Mutating a minibinder against ribosomal protein bL9

The binder covers a surface of the target made of a short helix, with exposed tyrosine and phenylalanine rings, and neighboring loops that carry an arginine, a valine and a serine. The target is large ribosomal subunit protein bL9 from the Patescibacteria group, and the binder is a helical protein of 94 residues. All structures here are computed, and each mutation's effect on binding is inferred from those predictions, not measured.

Target sequence: MQVILTKDVARVGRRYEVVDVSSGYANNFLYPQKLAEPATPAKILLLEKKREKNQEEERIRNEELALKFKNLEGTTLTITVKSDEQGNLYKKINSGDIASALLSDHAITLPETAIFLESPIDKTGDHEVTVEHGDNKATITIQVVRE

Starting binder sequence: SKVDIDKETEKLFNKYMKILGYDPVAAKVLRKQIAIFKQIVNEGLTKQEFYIKMYERLFPALTEEELAYFKKNGEVFAGMINDLAKVFQRVQNQ

The predicted pose of the binder on its target:
């Protein structure tokens, strides 16, 4: 029988996936635990439409991200922080700080792992950083200036 | 009288081996169903809890080959669990 999973079920399928299972498994395991519901033809069509819409939205987001990375290449991202007279930062700049600045200045949401920084930045001046996510790559300059 | 679990599960193993054409993969799945049954039969479960635990413990215990075979023959293996549930009920009533 066909059921729609309402939660991820290990080795069976993901949430909202339509799967074919035995009636015993559905009635005695899935339904009592609210892990699935019966898959009607109308619900299957609705889920296919939602899947197609979500895939199109994801494609658009990926195209927008690719354009943002293209425009980001070779740019300078300025971070103003407190430092001593020698240019030593009181608090080092890590990948998370760079990710936050990319979000605020360029509207790009990235995990910290997308930012390749050998060590936290501890000095003022220009620092070259590579940003990579999926098939997108850009080299940017982090310009650290004294507050 | 007291239920002989080993005797009852042997009867069911032989019944379902015949239904499944004596397939070696079927034997592996049936043995795992029986092993799980023996682990839980005396836990004082409700009938619903028994079914939930049988399926919950079975899927992680199956190899990929056994899982594919189980899904292909899902109604037959559900029948085996139903027959194990009858033995479970008799143990609860002894």
């Amino acid at each position: 029988m066909q059921v729609i999973l309402t939660k991820d079920v290990a080795r069976v399928g993901r949430r909202y996936e339509v799967v074919d299972v035995s009636s015993g498994y559905a009635n005695n395991f899935l339904y009592p635990q609210k892990l699935a519901e019966p898959a009607t033809p109308a619900k299957i069509l609705l889920l296919e439409k939602k899947r197609e819409k979500n895939q199109e939205e994801e494609r658009i987001r990926n195209e927008e991200l690719a354009l943002k990375f293209k425009n980001l290449e070779g740019t300078t991202l300025t971070i103003t922080v407190k430092s001593d007279e020698q240019g030593n930062l009181y608090k080092k700049i890590n990948s998370g700080d760079i990710a936050s600045a990319l979000l605020s200045d360029h509207a790009i949401t990235l995990p910290e792992t997308a930012i390749f920084l050998e060590s936290p930045i501890d000095k003022t001046g220009d620092h070259e950083v590579t940003v990579e996510h999926g098939d997108n790559k850009a080299t940017i300059t982090i310009q650290v200036v004294r507050e | 009288s007291k239920v002989d679990i080993d005797k009852e599960t042997e009867k069911l193993f032989n019944k379902y081996m015949k239904i499944l054409g004596y397939d070696p993969v079927a034997a592996k799945v049936l043995r795992k169903q029986i092993a799980i049954f023996k682990q839980i039969v005396n836990e004082g479960l409700t009938k619903q809890e028994f079914y939930i635990k049988m399926y919950e413990r079975l899927f992680p215990a199956l190899t990929e080959e056994e899982l594919a075979y189980f899904k292909k023959n899902g109604e037959v293996f559900a029948g085996m669990i139903n027959d194990l549930a009858k033995v479970f009920q008799r143990v609860q009533n002894q």

In the starting model, the binder's third helix lays Tyr51, Ile52, Tyr55 and Phe59 along the target helix. The following loop and fourth helix surround target Arg11, while binder Glu75 reaches target Ser22 and Ser23. Each candidate is built on, and compared with, the best design so far, called the working design. All mutations are in the binder.

The first candidate carries I52T, K71V and E75Q, and predicted affinity decreases sharply. Ile52 had rested on target Phe29 and Gln33, Lys71 had hydrogen-bonded to the Arg11 backbone, and Glu75 to Ser23. Threonine offers less nonpolar surface and valine has no side-chain donor, but the complex cannot be modelled reliably, so the cause is uncertain.

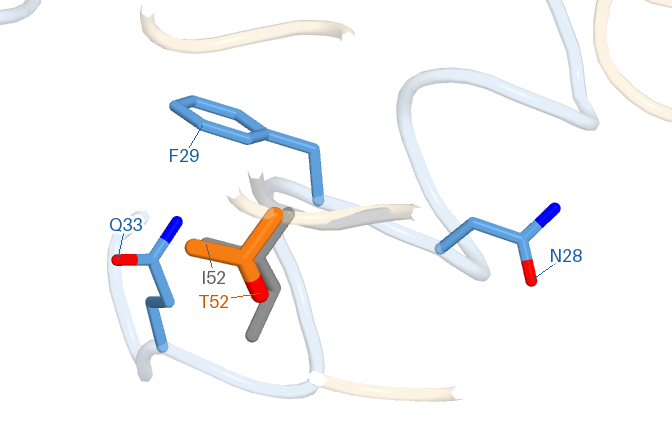
I52T overlaid on the earlier pose near target Asn28, Phe29 and Gln33, with the old side chain gray, the new one orange and target residues blue. These views use one predicted model apiece and draw its polar contacts as dashes; the text goes by what most predictions agree on, which may be fewer bonds.

E64A with A78L is predicted to impair binding severely. Alanine cannot keep Glu64's salt bridge to target Arg11, and leucine adds bulk where Ala78 only grazed target Ser22 and Gly24. With no dependable pose, either could be responsible.

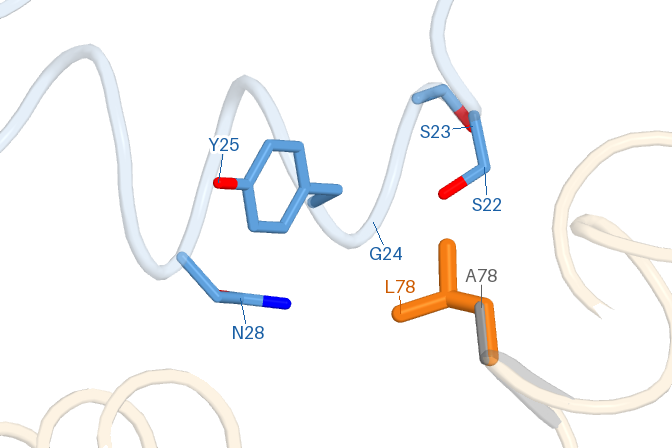
A78L overlaid on the earlier pose beside target Ser22, Gly24 and Tyr25.

Y55E, E56D and P60D together are predicted to diminish binding greatly, leaving the binder's placement uncertain. Tyr55 had covered target Gly24, Tyr25 and Phe29, whereas Glu56 and Pro60 only brushed the target. Putting a charge against that largely nonpolar patch is a plausible cause.

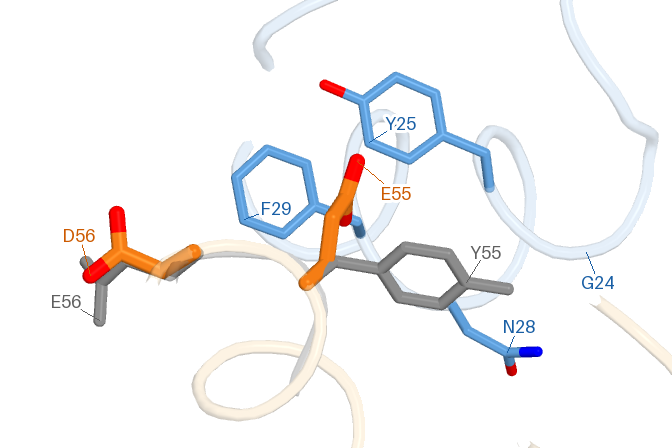
Y55E and E56D overlaid on the earlier pose near target Tyr25 and Phe29.

With E56I, L62H and L67I, predicted affinity falls steeply and no reliable pose emerges. Leu62 had hydrogen-bonded to target Arg11 through its backbone, and Leu67 had leaned on the same arginine. Reshaping both side chains may disturb this pocket.

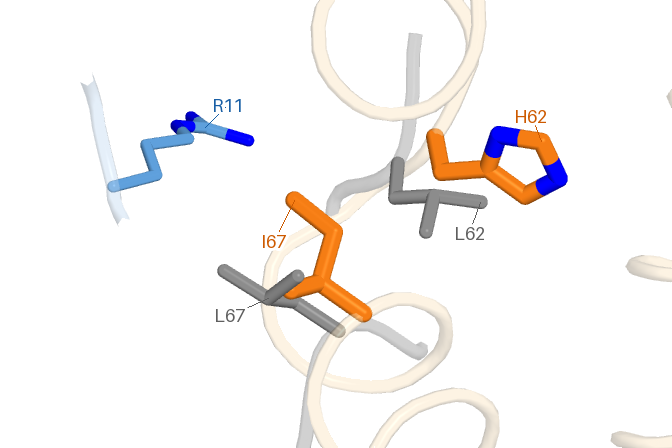
L67I and L62H beside target Arg11.

Pairing E56I with L62V is predicted to impair binding, again without a trustworthy pose. Glu56 had only skimmed target Phe29. Valine retains the backbone that Leu62 offered to Arg11, though its branching could alter the loop's shape.

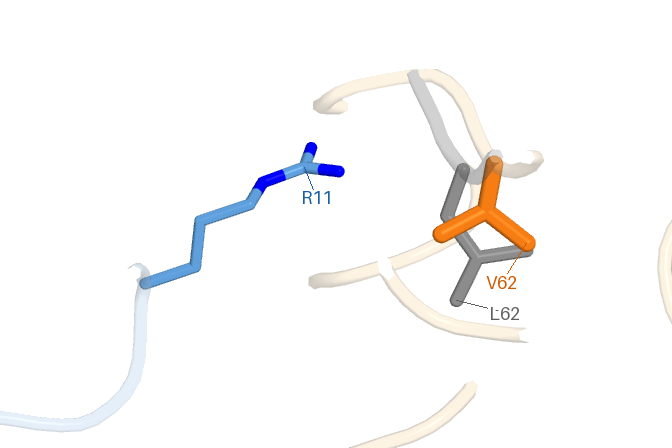
L62V beside target Arg11.

F59E and E64Y bring a large decrease in predicted affinity. Phe59 had nestled against target Val12 and Tyr25, and Glu64 had paired with Arg11. The mutations put charge at a nonpolar contact and remove it from a salt bridge, which may explain why no convincing complex forms.

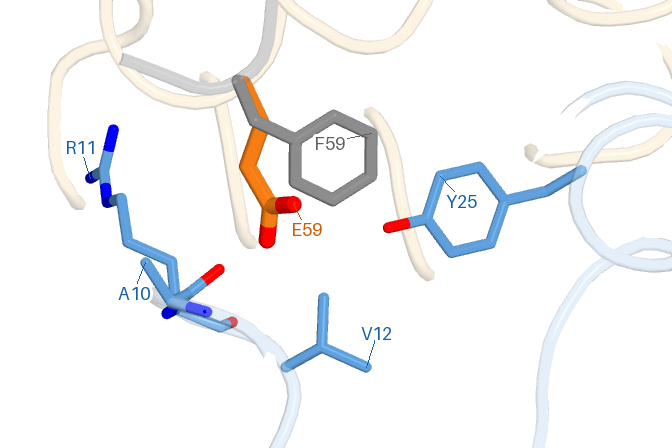
F59E overlaid on the earlier pose near target Arg11, Val12 and Tyr25.

The combination of F59Y and A78L is predicted to weaken binding greatly, and its pose is unresolved. Tyrosine preserves the ring that met target Val12 and Tyr25, so suspicion falls more on leucine crowding target Ser22 and Gly24.

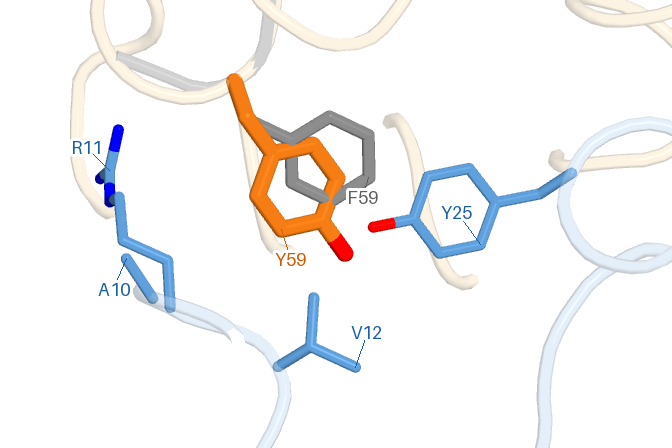
F59Y overlaid on the earlier pose near target Arg11, Val12 and Tyr25.

For Y55F with L62D, predicted affinity drops sharply and the binder has no well-defined position. The ring facing target Tyr25 and Phe29 loses only its hydroxyl, while the loop beside Arg11 trades a leucine for a charge. Their effects cannot be separated. The starting sequence remains the working design.

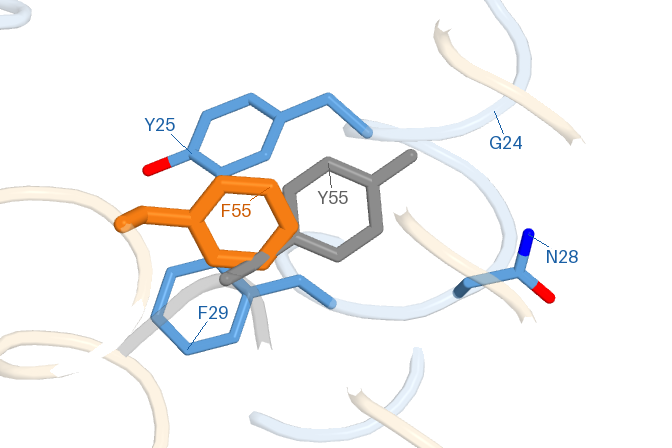
Y55F near target Gly24, Tyr25 and Phe29.

E10N with A78D is predicted to boost binding greatly. Position 10 makes no lasting target contact before or after. Where Ala78 hardly reached the target, Asp78 hydrogen-bonds to Ser22 and the Gly24 backbone and sits snugly against Gly24. The start of a helix exposes backbone NH groups that suit a short, negative side chain, so Asp78 is the likelier contributor, though it is not tested alone. Both mutations enter the working design.

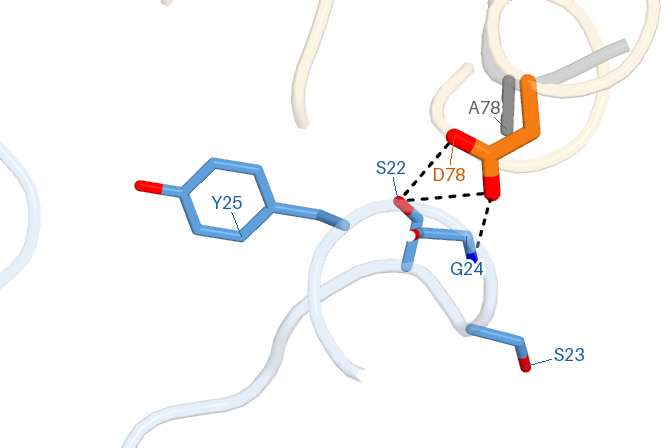
A78D beside target Ser22, Ser23, Gly24 and Tyr25.

Adding F59Y and N82D decreases predicted affinity. Tyr59 keeps phenylalanine's contacts with target Arg11, Val12 and Tyr25, but Asp82 gives up the faint contact Asn82 had with target Asn28. Binder Lys71 also loses its hydrogen bond to the Arg11 backbone, which may contribute.

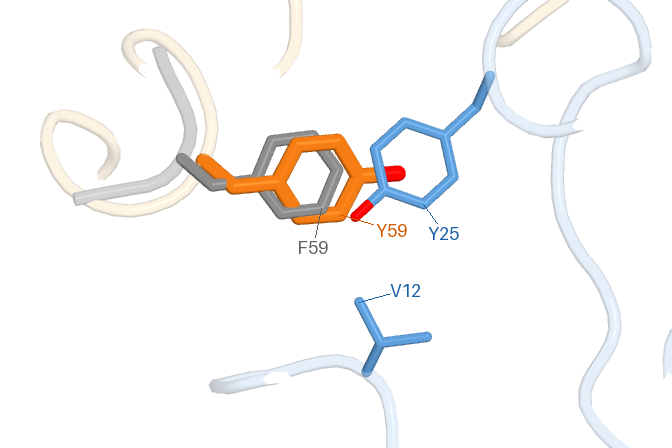
F59Y beside target Val12 and Tyr25.

E56V, E75H and D78Q are predicted to impair binding heavily, with no credible pose. In the working design Glu56 lies against target Phe29, while Glu75 and Asp78 hydrogen-bond around the start of the target helix. Removing both acids there probably forfeits that polar fit.

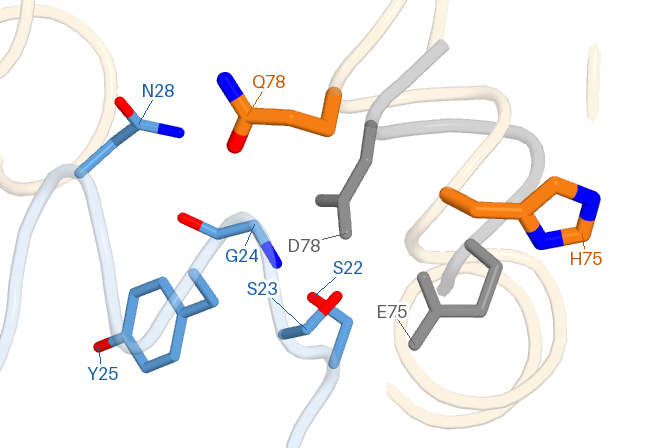
D78Q and E75H near target Ser22, Ser23 and Gly24.

Predicted affinity decreases with Y51F, I52F and K71P. The new phenylalanines keep the old contacts, with target Asn28 for position 51 and Phe29 and Gln33 for position 52. Pro71 loses lysine's bond to the Arg11 backbone and merely brushes target Asp20. Binder Tyr55 also parts from Phe29, Phe59 loses its bond to Arg11, and Asp78 loosens against Gly24. Proline may distort the fourth helix, or the larger residue 52 may shift the binder.

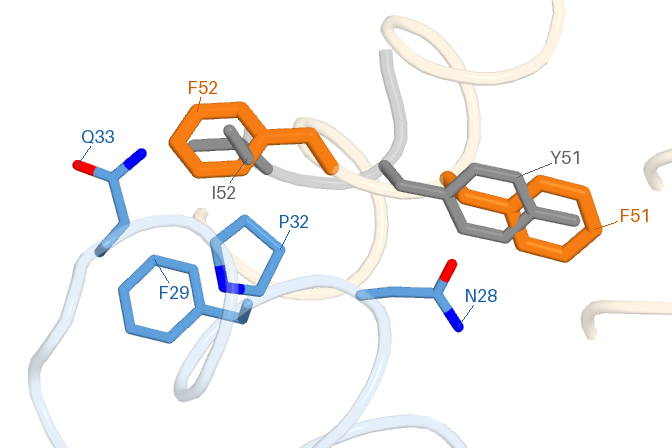
I52F and Y51F near target Asn28, Phe29, Pro32 and Gln33.

The set E56D, P60A and F70L is predicted to improve binding. Asp56 meets target Phe29 as glutamate did, Ala60 is as marginal to Arg11 as proline was, and position 70 still has no stable target contact. Elsewhere, binder Gln48 now rests on target Pro32. The mutated residues' own contacts do not explain the gain, though a subtle repositioning might. All three join the working design.

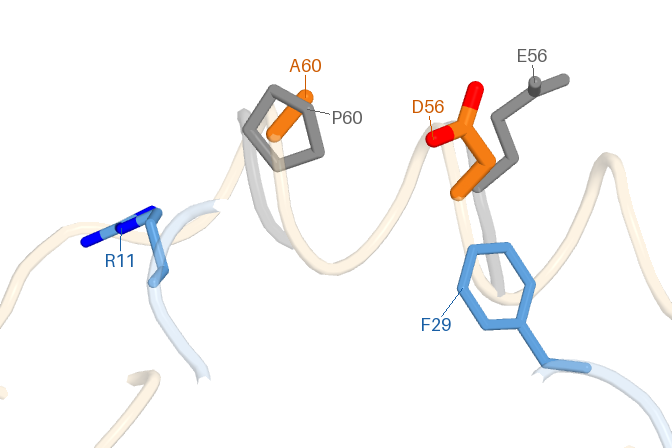
E56D and P60A near target Phe29 and Arg11.

On this background, F59Y with N82D leaves predicted affinity essentially unchanged. Tyr59 again reproduces phenylalanine's contacts and Asp82 again loses touch with target Asn28. This time Lys71 keeps its hydrogen bond, which may account for the milder result. The pair is not kept.

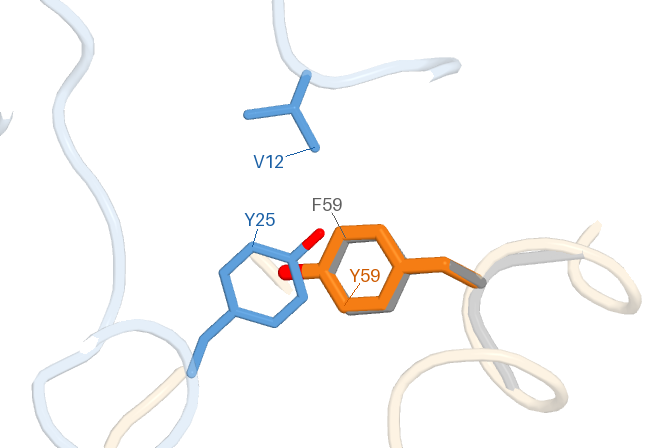
F59Y next to target Val12 and Tyr25.

F59Q, L62F and K71P are predicted to diminish binding substantially. Positions 59 and 62 keep their backbone bonds to target Arg11, and Ala60 adds another. However, Gln59 retains target Val12 while losing Tyr25, Pro71 makes no lasting contact, and binder Gln48 leaves Pro32. Backbone bonding apparently cannot make up for these losses.

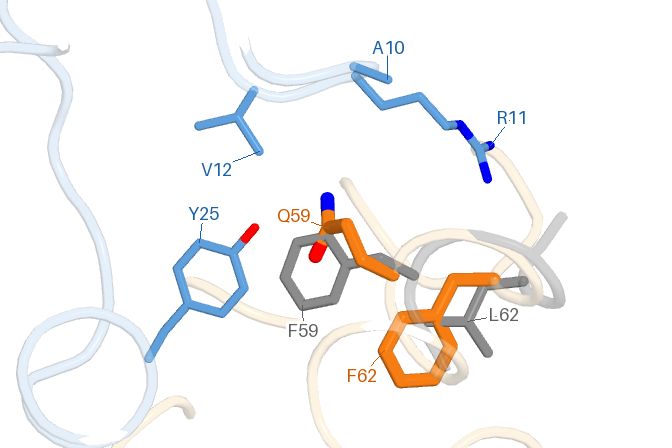
F59Q and L62F near target Arg11, Val12 and Tyr25.

L62V, L67Q and D78L lower predicted affinity drastically, and the pose becomes unreliable. The first two replace the leucines beside target Arg11. Leucine at 78 cannot make aspartate's hydrogen bonds to target Ser22 and Gly24, so both regions may suffer.

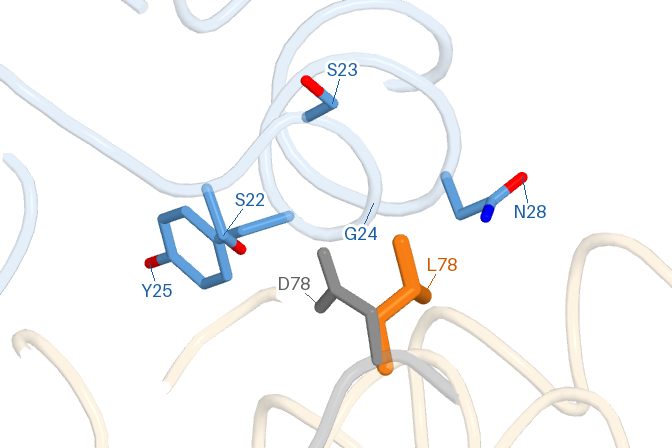
D78L overlaid on the earlier pose beside target Ser22, Gly24 and Tyr25.

A large loss of predicted affinity follows D56N, E75R and D78T, with no settled pose. Asp56 had lain against target Phe29, Glu75 by now only skims Ser22, and Asp78 had bonded to Ser22 and Gly24. Replacing the acids at 75 and 78 with a positive and a neutral residue probably suits the start of the target helix poorly.

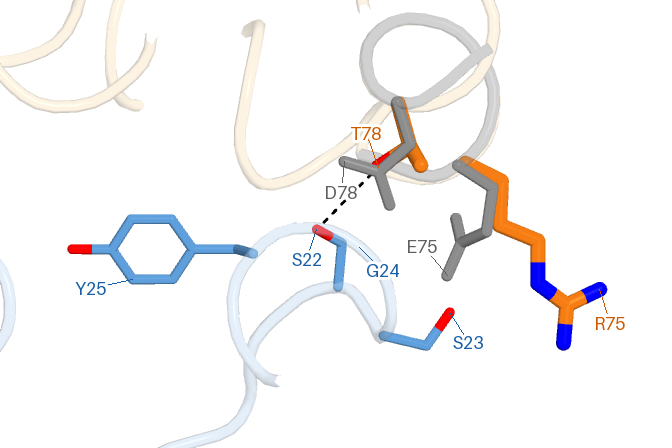
D78T and E75R near target Ser22, Ser23 and Gly24.

F59Y with E75D makes no appreciable difference to predicted affinity. Tyr59 holds the same contacts as phenylalanine, and Asp75 lightly touches target Ser22 and Ser23, where glutamate brushed Ser22. Both preserve the original chemistry, and neither is adopted.

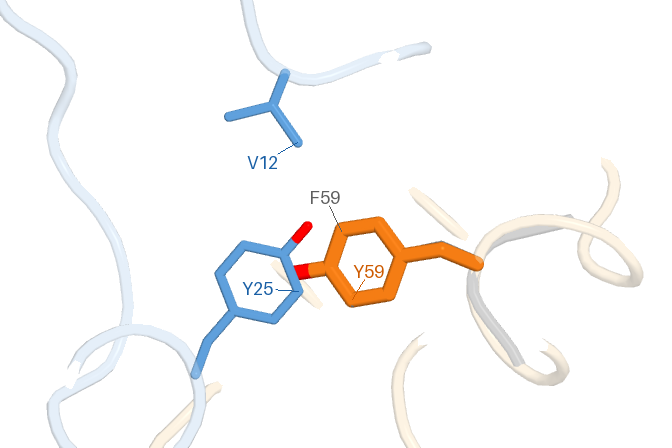
F59Y alongside target Val12 and Tyr25.

The best design overall carries E10N, E56D, P60A, F70L and A78D. Its interface is modelled with confidence, and its predicted affinity is far above that of the starting binder.

Final binder sequence: SKVDIDKETNKLFNKYMKILGYDPVAAKVLRKQIAIFKQIVNEGLTKQEFYIKMYDRLFAALTEEELAYLKKNGEVFDGMINDLAKVFQRVQNQ

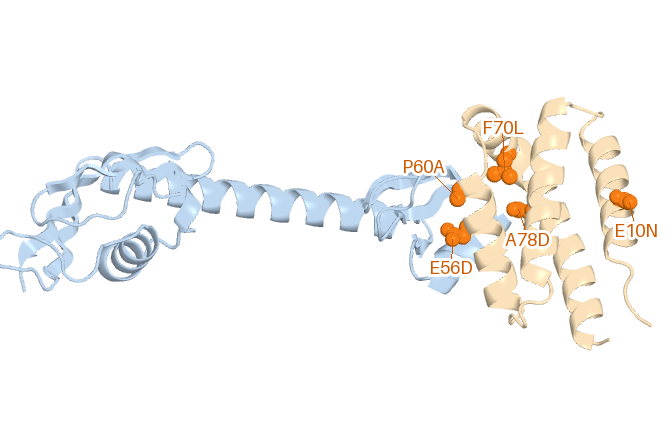
The final complex, with the target pale blue, the binder pale orange and side chains that differ from the start as orange spheres.

The predictions favor a binder that holds three parts of this target. At the start of the target helix, they favor aspartate at binder position 78, hydrogen-bonded to Ser22 and Gly24, with glutamate or aspartate at 75. Along the helix, they favor Tyr55 and an aromatic ring at 59 over target Tyr25, Phe29 and Val12, flanked by Gln48, Tyr51, Ile52 and Asp56. Around target Arg11, they favor Glu64 for the salt bridge, Leu67 for nonpolar contact, Lys71 for a bond to the target backbone, and an unaltered Leu62 whose backbone meets the arginine.

Predicted binding is poorer in candidates with leucine, glutamine or threonine at 78, glutamate at 55, glutamate or glutamine at 59, proline or valine at 71, or any tested replacement at 62, 64 or 67. Every candidate combines mutations, so these are patterns to avoid, and no single substitution is shown to be the cause.